# Residue replacements in a minibinder against a bacterial dehydratase

The target is methylthioribulose-1-phosphate dehydratase from Actinomycetes, an enzyme of the methionine salvage pathway. The binder is a small helical protein of 79 residues. Every structure and every outcome described here is computed, not measured, so each statement about binding is a prediction.

Target sequence: MTTARNAPAMASPGDATIWLRRAREDIGSVCRTLYQRGWMEGTSGNVSVSDGSVAVISASGRAKGRMTARDTVALRLADGSPLPGESERPSAETSIHLAVYRAIGATAAVIHAHSPYATALSARHERHGGTGSVLLERWELAKGLGMREPDLVALPVFLNRSDVPRIAQEVTEHLERADVRTPPALLIARHGLTVWGRDVDQAQNRLECVEALCRLALLTDANERGEQYGESA

Starting binder sequence: VGYFEEILKSAKTDEEYENLFYMLIVRYSHMEQAYDEAAEENKGGPSDETKERLEELKADLEELFALIERAVSAFRAAQ

Co-folded model of the target and the binder:
């Protein structure tokens, strides 16, 4: 039996306060950066970080271009409840972030964005009756995902259910079956891209890689159907 | 701070200490944000009022951090 049942917040006051400050600042910074890229327009998108016991997530309904540390909510990772003293509402998509943290213990950041190429590819995949994943083969950019075998990436696409906890359950089940083809990313059809990493920098790099991979897939598929892409642009 | 100090005096269970600790670190982080905002405002237009507010926030942060340390020490002593 371990004594680790105590909350991590009781381990070191200095470490806890420093971590929480950095978490809120990192979320704000990533949101502003992705907004400038056009990937979090309106109030879309959400970002979280975690230390394994506490997750901090962007607040619901906030404009990402003007995010501050105040626009974040600290949660208990185990049940998703806000820590005592929090007053803001967490993102409506919190349960998907929690599913990733619970499934992949090395994960400390999760980013969800409405980046256009990933969203478009997910819509096309669903429209064409595709199976549960989009296959991305032999792209150099896939090496940025930290996979053992980046030559074949099976990027899962989930239905855009209004019942977000149901999506989170499906993500959990998917990640329980992860294999060498499973990337640190997922798509929600007609909605967007979610990625994760060991920190916000890795998660953001992976977001950029997957978005670019989705762009390349769309561009080469149009070319393969015998149309001059230049005329289509 | 006095409100939290009274909660600390009465805390007995692991859950009560944990809730107090979370209340304190969340409060601390919100107050840090208020300090950062006040500091930016002062940079844009220094005044006696903005400088006084910064000093008040700094003193409050130091006091709150000391209380956090006491809460952890009290929890460990109760084990």
């Amino acid at each position: 039996m371990t004594t680790a049942r105590n909350a991590p917040a009781m381990a070191s006051p200095g470490d806890a306060t420093i971590w929480l400050r950095r978490a809120r600042e990192d979320i704000g910074s990533v949101c502003r950066t992705l907004y400038q890229r056009g990937w979090m327009e309106g109030t879309s998108g959400n970002v979280s970080v975690s230390d394994g016991s506490v997750a901090v997530i962007s607040a619901s309904g906030r404009a990402k271009g003007r995010m501050t540390a105040r626009d974040t909510v600290a949660l208990r990772l185990a049940d998703g409840s806000p820590l005592p003293g929090e007053s803001e509402r967490p993102s409506a998509e919190t349960s998907i972030h929690l599913a990733v943290y619970r499934a992949i213990g090395a994960t400390a950041a999760v980013i969800h964005a409405h980046s256009p190429y990933a969203t478009a590819l997910s819509a096309r995949h669903e429209r064409h009756g595709g199976t549960g994943s989009v296959l991305l083969e032999r792209w150099e950019l896939a090496k940025g995902l930290g996979m053992r075998e980046p030559d074949l990436v099976a990027l899962p696409v989930f239905l855009n259910r209004s019942d977000v906890p149901r999506i989170a359950q499906e993500v959990t089940e998917h990640l329980e079956r992860a294999d060498v083809r499973t990337p640190p990313a997922l798509l929600i059809a007609r909605h967007g891209l979610t990625v994760w990493g060991r920190d916000v920098d890795q998660a953001q790099n992976r977001l950029e890689c997957v978005e670019a991979l989705c762009r390349l897939a769309l561009l080469t598929d149009a070319n393969e159907r015998g149309e001059q892409y230049g005329e289509s642009a | 701070v006095g409100y939290f100090e009274e909660i600390l005096k009465s805390a007995k269970t692991d859950e009560e200490y944990e809730n107090l600790f979370y209340m304190l670190i969340v409060r601390y982080s919100h107050m840090e944000q208020a300090y950062d905002e006040a500091a930016e405002e002062n940079k844009g237009g220094p005044s006696d009022e903005t400088k006084e507010r910064l000093e008040e926030l700094k003193a409050d942060l130091e006091e709150l951090f000391a209380l956090i340390e006491r809460a952890v020490s009290a929890f460990r002593a109760a084990q």

The binder addresses a surface built mainly from the target's helical stretch between Ala9 and Glu25. Beside it lie a loop with Ala69 and Arg70, a strand residue, Arg76, and a second loop running from Leu83 to Glu86. The surface combines small and nonpolar residues (Met10, Pro13, Ala16, Leu20) with several arginines.

Two binder helices face it. On helix 2, Phe21, Tyr22 and Val26 supply nonpolar surface, while Glu32, Asp36 and Glu37 sit near target arginines. On helix 3, Phe65, Ile68, Glu69 and Val72 gather around target Pro13, and Phe75 meets Met10. Each round below is compared with the incumbent, the best design so far; at the outset that is the starting binder.

## 1. Methionine in place of Gln33

Gln33 sits on binder helix 2, where it lies against target Arg70. The replacement exchanges its polar amide for a nonpolar side chain of similar length.

The modelled interface improves greatly, and the methionine design becomes the incumbent. Met33 now touches target Ala69 as well as Arg70. The binder also shifts on the surface, and its His30 gains a hydrogen bond to target Glu86. A likely reason is that a nonpolar side chain suits this contact better than an amide with no hydrogen bond to the target, though the shift may contribute.

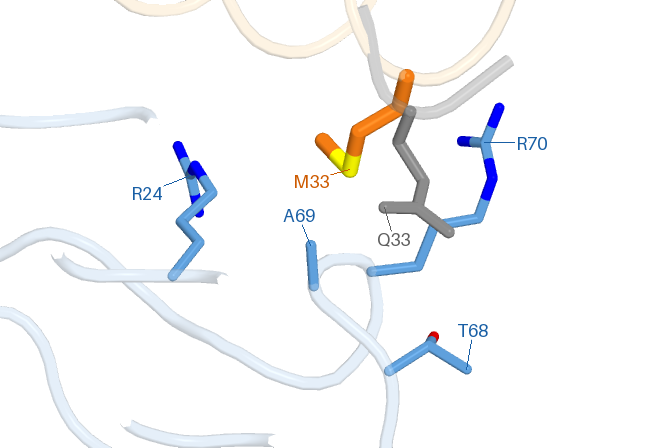
Methionine in place of Gln33, with the old side chain in gray, the new one in orange and target residues Arg24, Thr68, Ala69 and Arg70 in blue. Each close-up shows one of several predicted models, with close polar atoms joined by dashes; a bond that most other predictions lack is treated as absent in the text.

## 2. Asparagine in place of Tyr28

Tyr28, on binder helix 2, rests its ring against target Thr17. Asparagine is smaller, polar and not aromatic.

This replacement is expected to hurt, plainly though not drastically, and the incumbent stays. Asn28 still reaches Thr17. Elsewhere, binder Phe21 gains a contact with target Pro13 while Phe65 loses Gly14. The probable cost is the lost aromatic surface, since the contact itself survives in reduced form.

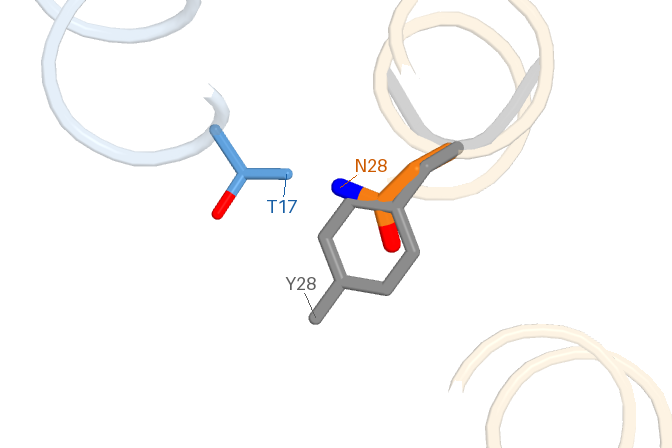
Asparagine in place of Tyr28, shown with target residue Thr17.

## 3. Histidine in place of Phe65

Phe65, on binder helix 3, lies against target Pro13, Gly14 and Thr17. Histidine keeps a ring, but a smaller and more polar one.

By the model, the changed design is far less likely to bind, and the incumbent is retained. His65 has no lasting contact with the target, the binder shifts, and neighbouring Ile68 and Glu69 both lose Pro13. The polar ring is probably a poor substitute for phenylalanine on this largely nonpolar patch.

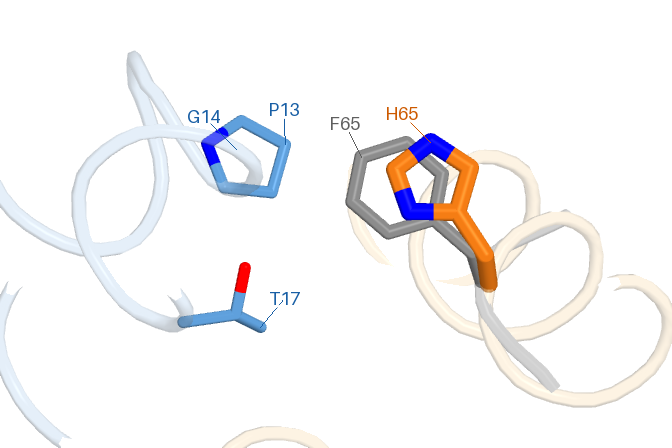
Histidine in place of Phe65, shown with target residues Pro13, Gly14 and Thr17.

## 4. Phenylalanine in place of Tyr17

Tyr17 lies near the start of binder helix 2 and makes only a glancing contact with target Met10. The replacement removes its hydroxyl and keeps the ring.

The result is computed to be neutral, so the incumbent stands. Phe17 no longer holds a steady contact, and binder Phe75 also loses Met10. Since Tyr17 contributed little at the interface, a small effect is unsurprising.

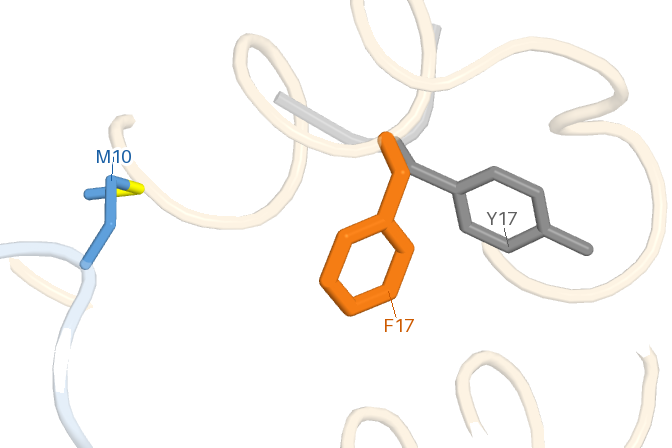
Phenylalanine in place of Tyr17, shown with target residue Met10.

## 5. Tyrosine in place of Glu32, and leucine in place of Glu37, Phe65 and Ala71

Four positions change together. On binder helix 2, Glu32 forms a salt bridge with target Arg21, and Glu37 both touches and pairs with Arg70. On helix 3, Phe65 covers Pro13, Gly14 and Thr17, while Ala71 only grazes Met10.

The combination is computed to be unfavorable, by a clear margin, and is not carried forward. Tyr32 keeps Arg21 through a hydrogen bond and surface contact, but Leu37 loses Arg70 and Leu65 retains only slight contact with Gly14 and Thr17. Leu71 has no steady contact. Binder Asp36 loses its salt bridge with Arg21, while Ile25 gains Leu20. Lost charge pairing is a plausible contributor, but the four effects cannot be separated.

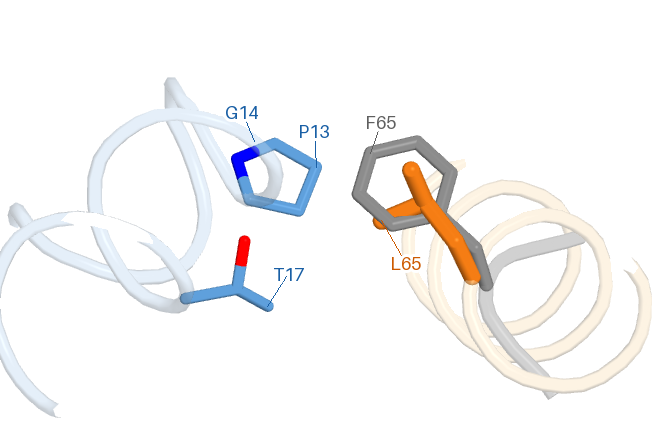
Leucine in place of Phe65, shown with target residues Pro13, Gly14 and Thr17.

## 6. Isoleucine in place of Glu18, aspartate in place of Glu32 and Glu37, and lysine in place of Ala71

Glu18, on binder helix 2, lightly touches target Met10 and Arg76. Glu32 and Glu37 pair with Arg21 and Arg70, and Ala71 on helix 3 brushes Met10. The two aspartates keep the negative charge on a shorter side chain.

The modelled interface deteriorates severely, leaving the incumbent in place. Asp32 and Asp37 preserve their salt bridges, whereas Ile18 and Lys71 make no steady contact. The binder shifts: Tyr22 loses Arg76 and Pro84, and Phe21 trades Ala16 for Pro13. Isoleucine cannot offer Arg76 a charge, which may matter, but this group does not isolate the cause.

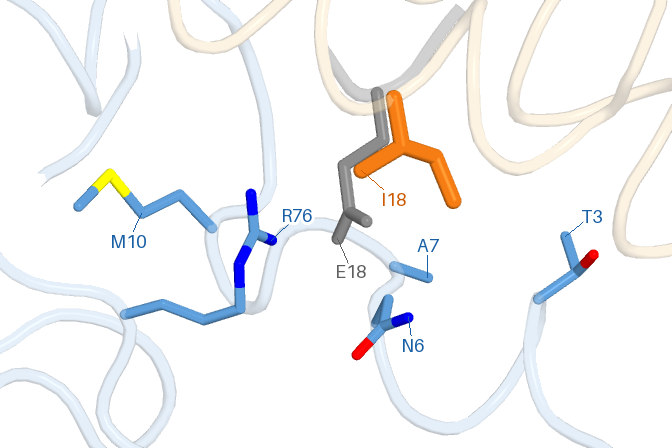
Isoleucine in place of Glu18, shown with target residues Thr3, Asn6, Ala7, Met10 and Arg76.

## 7. Aspartate in place of Glu18

Here Glu18 changes alone, from its light contact with target Met10 and Arg76 to a shorter side chain of the same charge.

The replacement is expected to hurt, to a moderate degree, so the incumbent remains. Yet Asp18 forms a salt bridge with Arg76. The visible loss is elsewhere, where binder Tyr22 no longer touches target Pro84. The contacts do not fully explain why a design with an added charge pair fares worse.

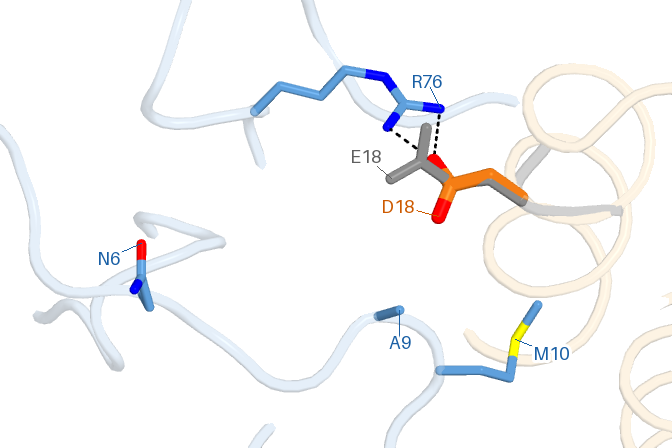
Aspartate in place of Glu18, shown with target residues Asn6, Ala9, Met10 and Arg76.

## 8. Glutamate in place of Asn19 and Asp36, tyrosine in place of Phe21, and aspartate in place of Glu37

All four positions are on binder helix 2. Asn19 hydrogen-bonds to target Arg76, Phe21 lies against Ala9, Met10 and Ala16, Asp36 pairs with Arg21 while sitting close to the like-charged Glu25, and Glu37 pairs with Arg70.

Taken together, the replacements are computed to be neither favorable nor unfavorable, and the incumbent holds. Glu19 pairs with Arg76 and touches Pro84. Tyr21 keeps Met10 and hydrogen-bonds to the backbone of Ala11, but loses Ala9 and Ala16. Glu36 loses Arg21, while Asp37 still pairs with Arg70. Gains and losses may offset one another here.

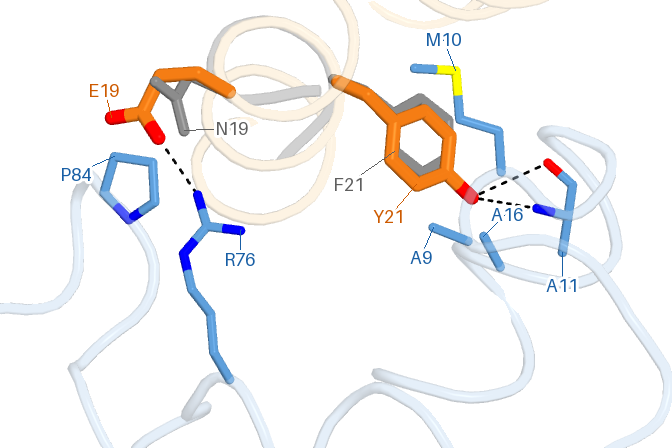
Tyrosine in place of Phe21 and glutamate in place of Asn19, shown with target residues Ala9, Met10, Ala11, Ala16, Arg76 and Pro84.

## 9. Arginine in place of Glu18, aspartate in place of Glu32 and Glu37, and glutamine in place of Met33

This group reverses the charge at binder position 18, near target Arg76, and shortens the acidic residues facing Arg21 and Arg70. It also returns position 33, which touches Ala69 and Arg70, to its original glutamine.

By the model, this version is much less likely to bind; the incumbent is kept. The prediction settles on no trustworthy placement, so no new contacts can be described. Placing a positive charge near Arg76 is a likely handicap, though its share of the damage is unknown.

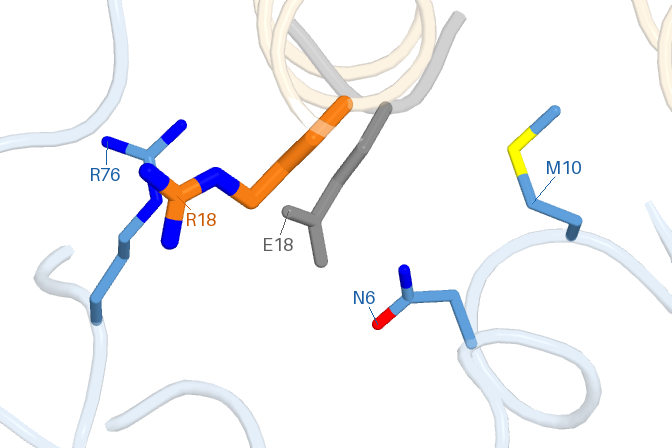
Arginine in place of Glu18, with the variant laid onto the earlier design's pose, shown with target residues Asn6, Met10 and Arg76.

## 10. Lysine in place of Phe65

Binder position 65 is tested again on its own. Phenylalanine's contacts with target Pro13, Gly14 and Thr17 are set against a flexible, positively charged side chain.

The replacement is expected to hurt badly, and the incumbent is unchanged. Lys65 finds no steady contact, and the binder adopts a different placement on the target. A charged side chain is probably ill suited to the nonpolar contact that phenylalanine makes.

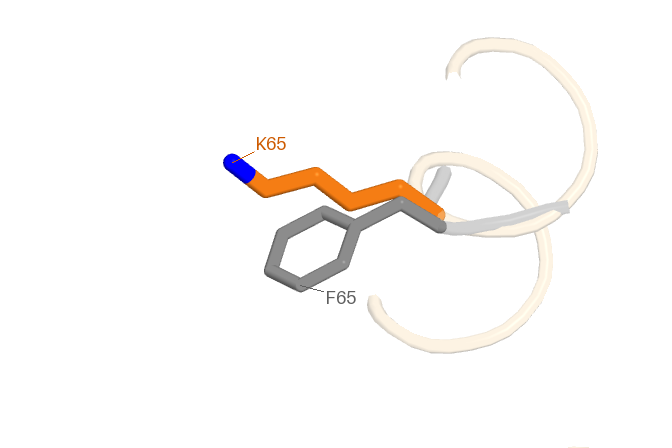
Lysine in place of Phe65, with the old binder laid onto the new pose; no target residue is close enough to be drawn.

## 11. Asparagine in place of Asp14, alanine in place of Met23, leucine in place of Ile25, and phenylalanine in place of Tyr28

These replacements all fall on binder helix 2. Asp14 has no steady target contact, Met23 touches Pro84, Ile25 touches Ala16, and Tyr28 lies against Thr17.

The modelled interface improves clearly, and this four-residue version becomes the incumbent. Leu25 now reaches Ala16, Thr17 and Leu20, while Ala23 and Phe28 keep their predecessors' contacts. Asn14 remains away from the target, and binder His30 also touches Glu86. The wider nonpolar contact of Leu25 may help, but the gain belongs to the group.

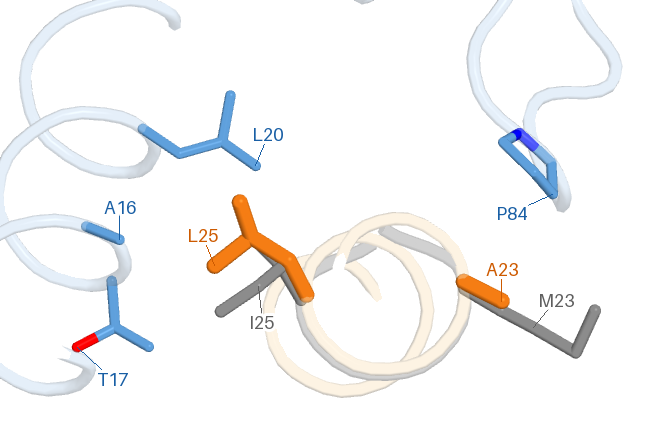
Leucine in place of Ile25 and alanine in place of Met23, shown with target residues Ala16, Thr17, Leu20 and Pro84.

## 12. Threonine in place of Ser29, tyrosine in place of Asp36, lysine in place of Glu37, and isoleucine in place of Phe65

Ser29 touches target Leu20 and hydrogen-bonds to Arg24. Asp36 and Glu37 pair with Arg21 and Arg70, and Phe65 covers Pro13, Gly14 and Thr17.

The set is computed to be strongly unfavorable, so the incumbent survives. No reliable placement emerges from which to read contacts. Removing two negative charges that face arginines, one of them in favor of a positive charge, is a plausible cause, but the effects remain entangled.

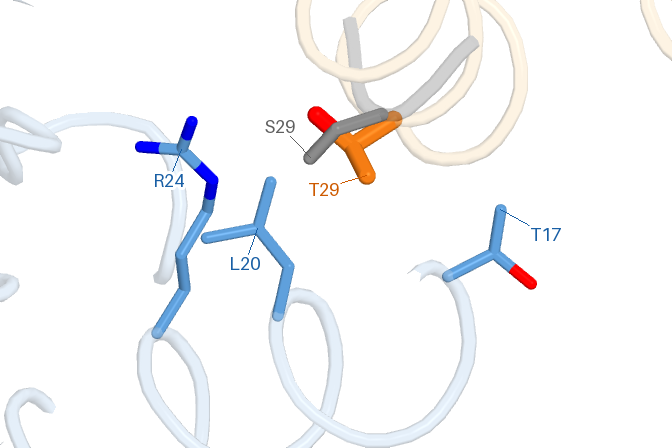
Threonine in place of Ser29, shown with target residues Thr17, Leu20 and Arg24.

## 13. Tyrosine in place of Phe75

Phe75, toward the end of binder helix 3, rests against target Met10. Tyrosine adds a hydroxyl to the ring.

No meaningful change is predicted, and the incumbent stays. Tyr75 leaves Met10 and instead lightly touches Arg5, Asn6, Ala7 and Pro8. Keeping an aromatic ring may be enough at this position.

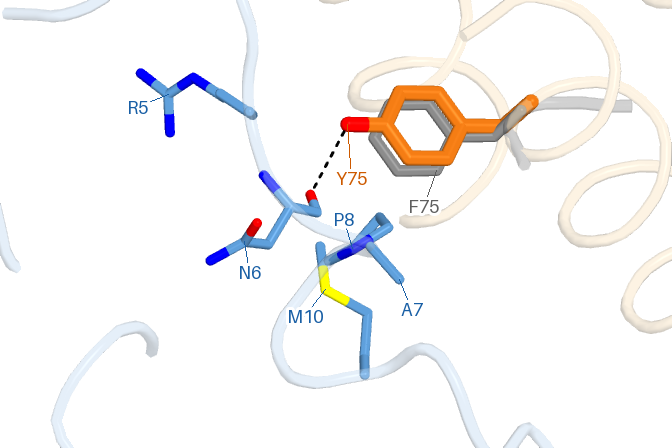
Tyrosine in place of Phe75, shown with target residues Arg5, Asn6, Ala7, Pro8 and Met10.

## 14. Leucine in place of Phe21 and Phe75, alanine in place of Val26, and glutamate in place of Val72

The replaced side chains are all nonpolar. Phe21 touches target Ala9 and Met10, Val26 meets Leu83, Gly85 and Glu86, Val72 meets Met10 and Pro13, and Phe75 meets Met10.

By the model, binding becomes far less likely, and the incumbent is untouched. The placement is too uncertain to yield contacts. The group removes nonpolar surface and sets a charge beside Met10 and Pro13, which probably weakens the interface, although no single replacement can be blamed.

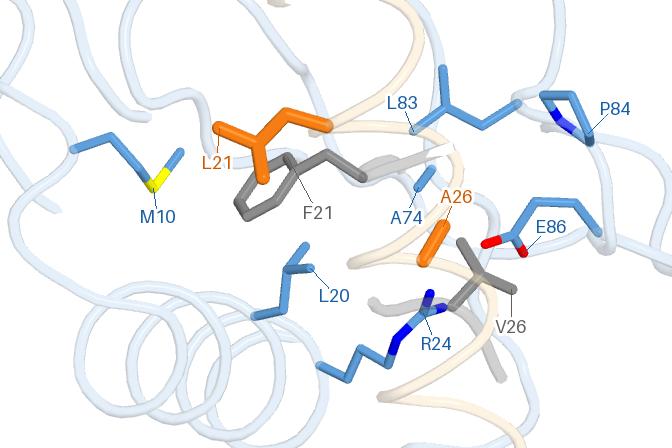
Alanine in place of Val26 and leucine in place of Phe21, shown with target residues Met10, Leu20, Arg24, Ala74, Leu83, Pro84 and Glu86.

## 15. Leucine in place of Ile68

Ile68, on binder helix 3, lies against target Pro13. Leucine is an isomer with a differently branched side chain.

The two designs are predicted to be practically equivalent, so the incumbent is retained. Leu68 keeps the Pro13 contact. Similar size and nonpolar character probably account for the small effect.

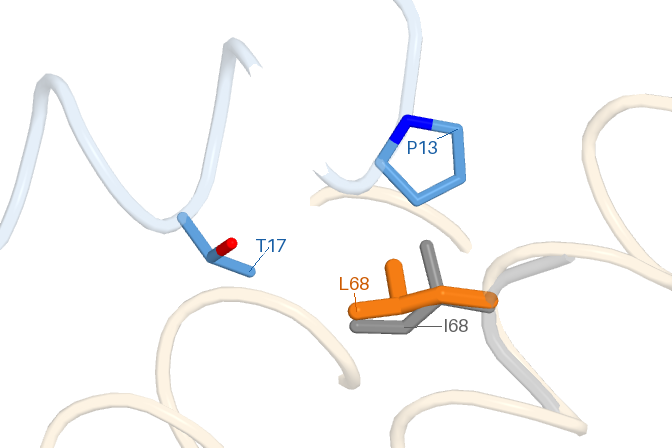
Leucine in place of Ile68, shown with target residues Pro13 and Thr17.

## The final design

The overall best is the version from round 11, which also carries Met33 from round 1. It is computed to be far more favorable than the starting binder.

Final binder sequence: VGYFEEILKSAKTNEEYENLFYALLVRFSHMEMAYDEAAEENKGGPSDETKERLEELKADLEELFALIERAVSAFRAAQ

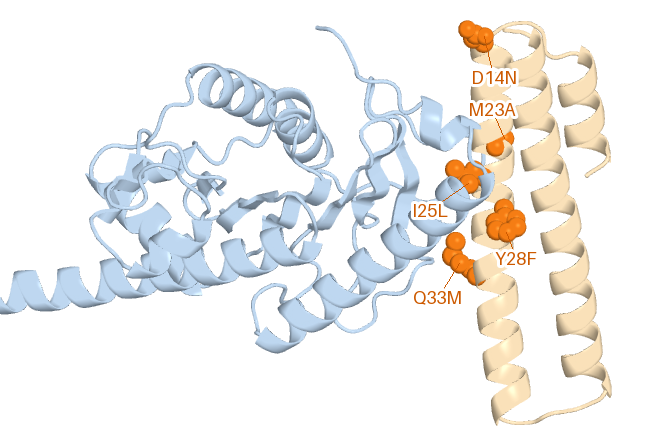
The whole final complex, with the target in pale blue, the binder in pale orange and the side chains that differ from the start as orange spheres.

## What this target wants from a binder

The predictions favor a nonpolar core flanked by acidic side chains. Binder position 65 is the clearest requirement: phenylalanine covers Pro13, Gly14 and Thr17, and histidine or lysine alone is strongly disfavored. Leucine and isoleucine appear only in losing groups, so their own effects are unresolved.

Position 33 favors methionine over glutamine against Ala69 and Arg70. At position 28, an aromatic residue facing Thr17 seems preferable to asparagine. Leucine at position 25 and alanine at position 23 belong to a successful group, without individual proof. Position 68 accepts isoleucine or leucine against Pro13, and position 75 accepts phenylalanine or tyrosine.

Around the arginines, the predictions favor keeping negative charge at positions 32 and 37, which pair with Arg21 and Arg70. Aspartate can preserve both pairings, and at position 37 it also appears in a neutral group. Asp36 also pairs with Arg21, but losing that bridge in round 8 brought no overall penalty. Glutamate is favored at position 18, where even aspartate is predicted to cost something despite pairing with Arg76.

The main things to avoid are polar or charged replacements for Phe65 and, more tentatively, positive charge facing Arg70 or Arg76. Wholesale trimming of the nonpolar residues at positions 21, 26, 72 and 75 also looks risky, though which of them matters most remains open.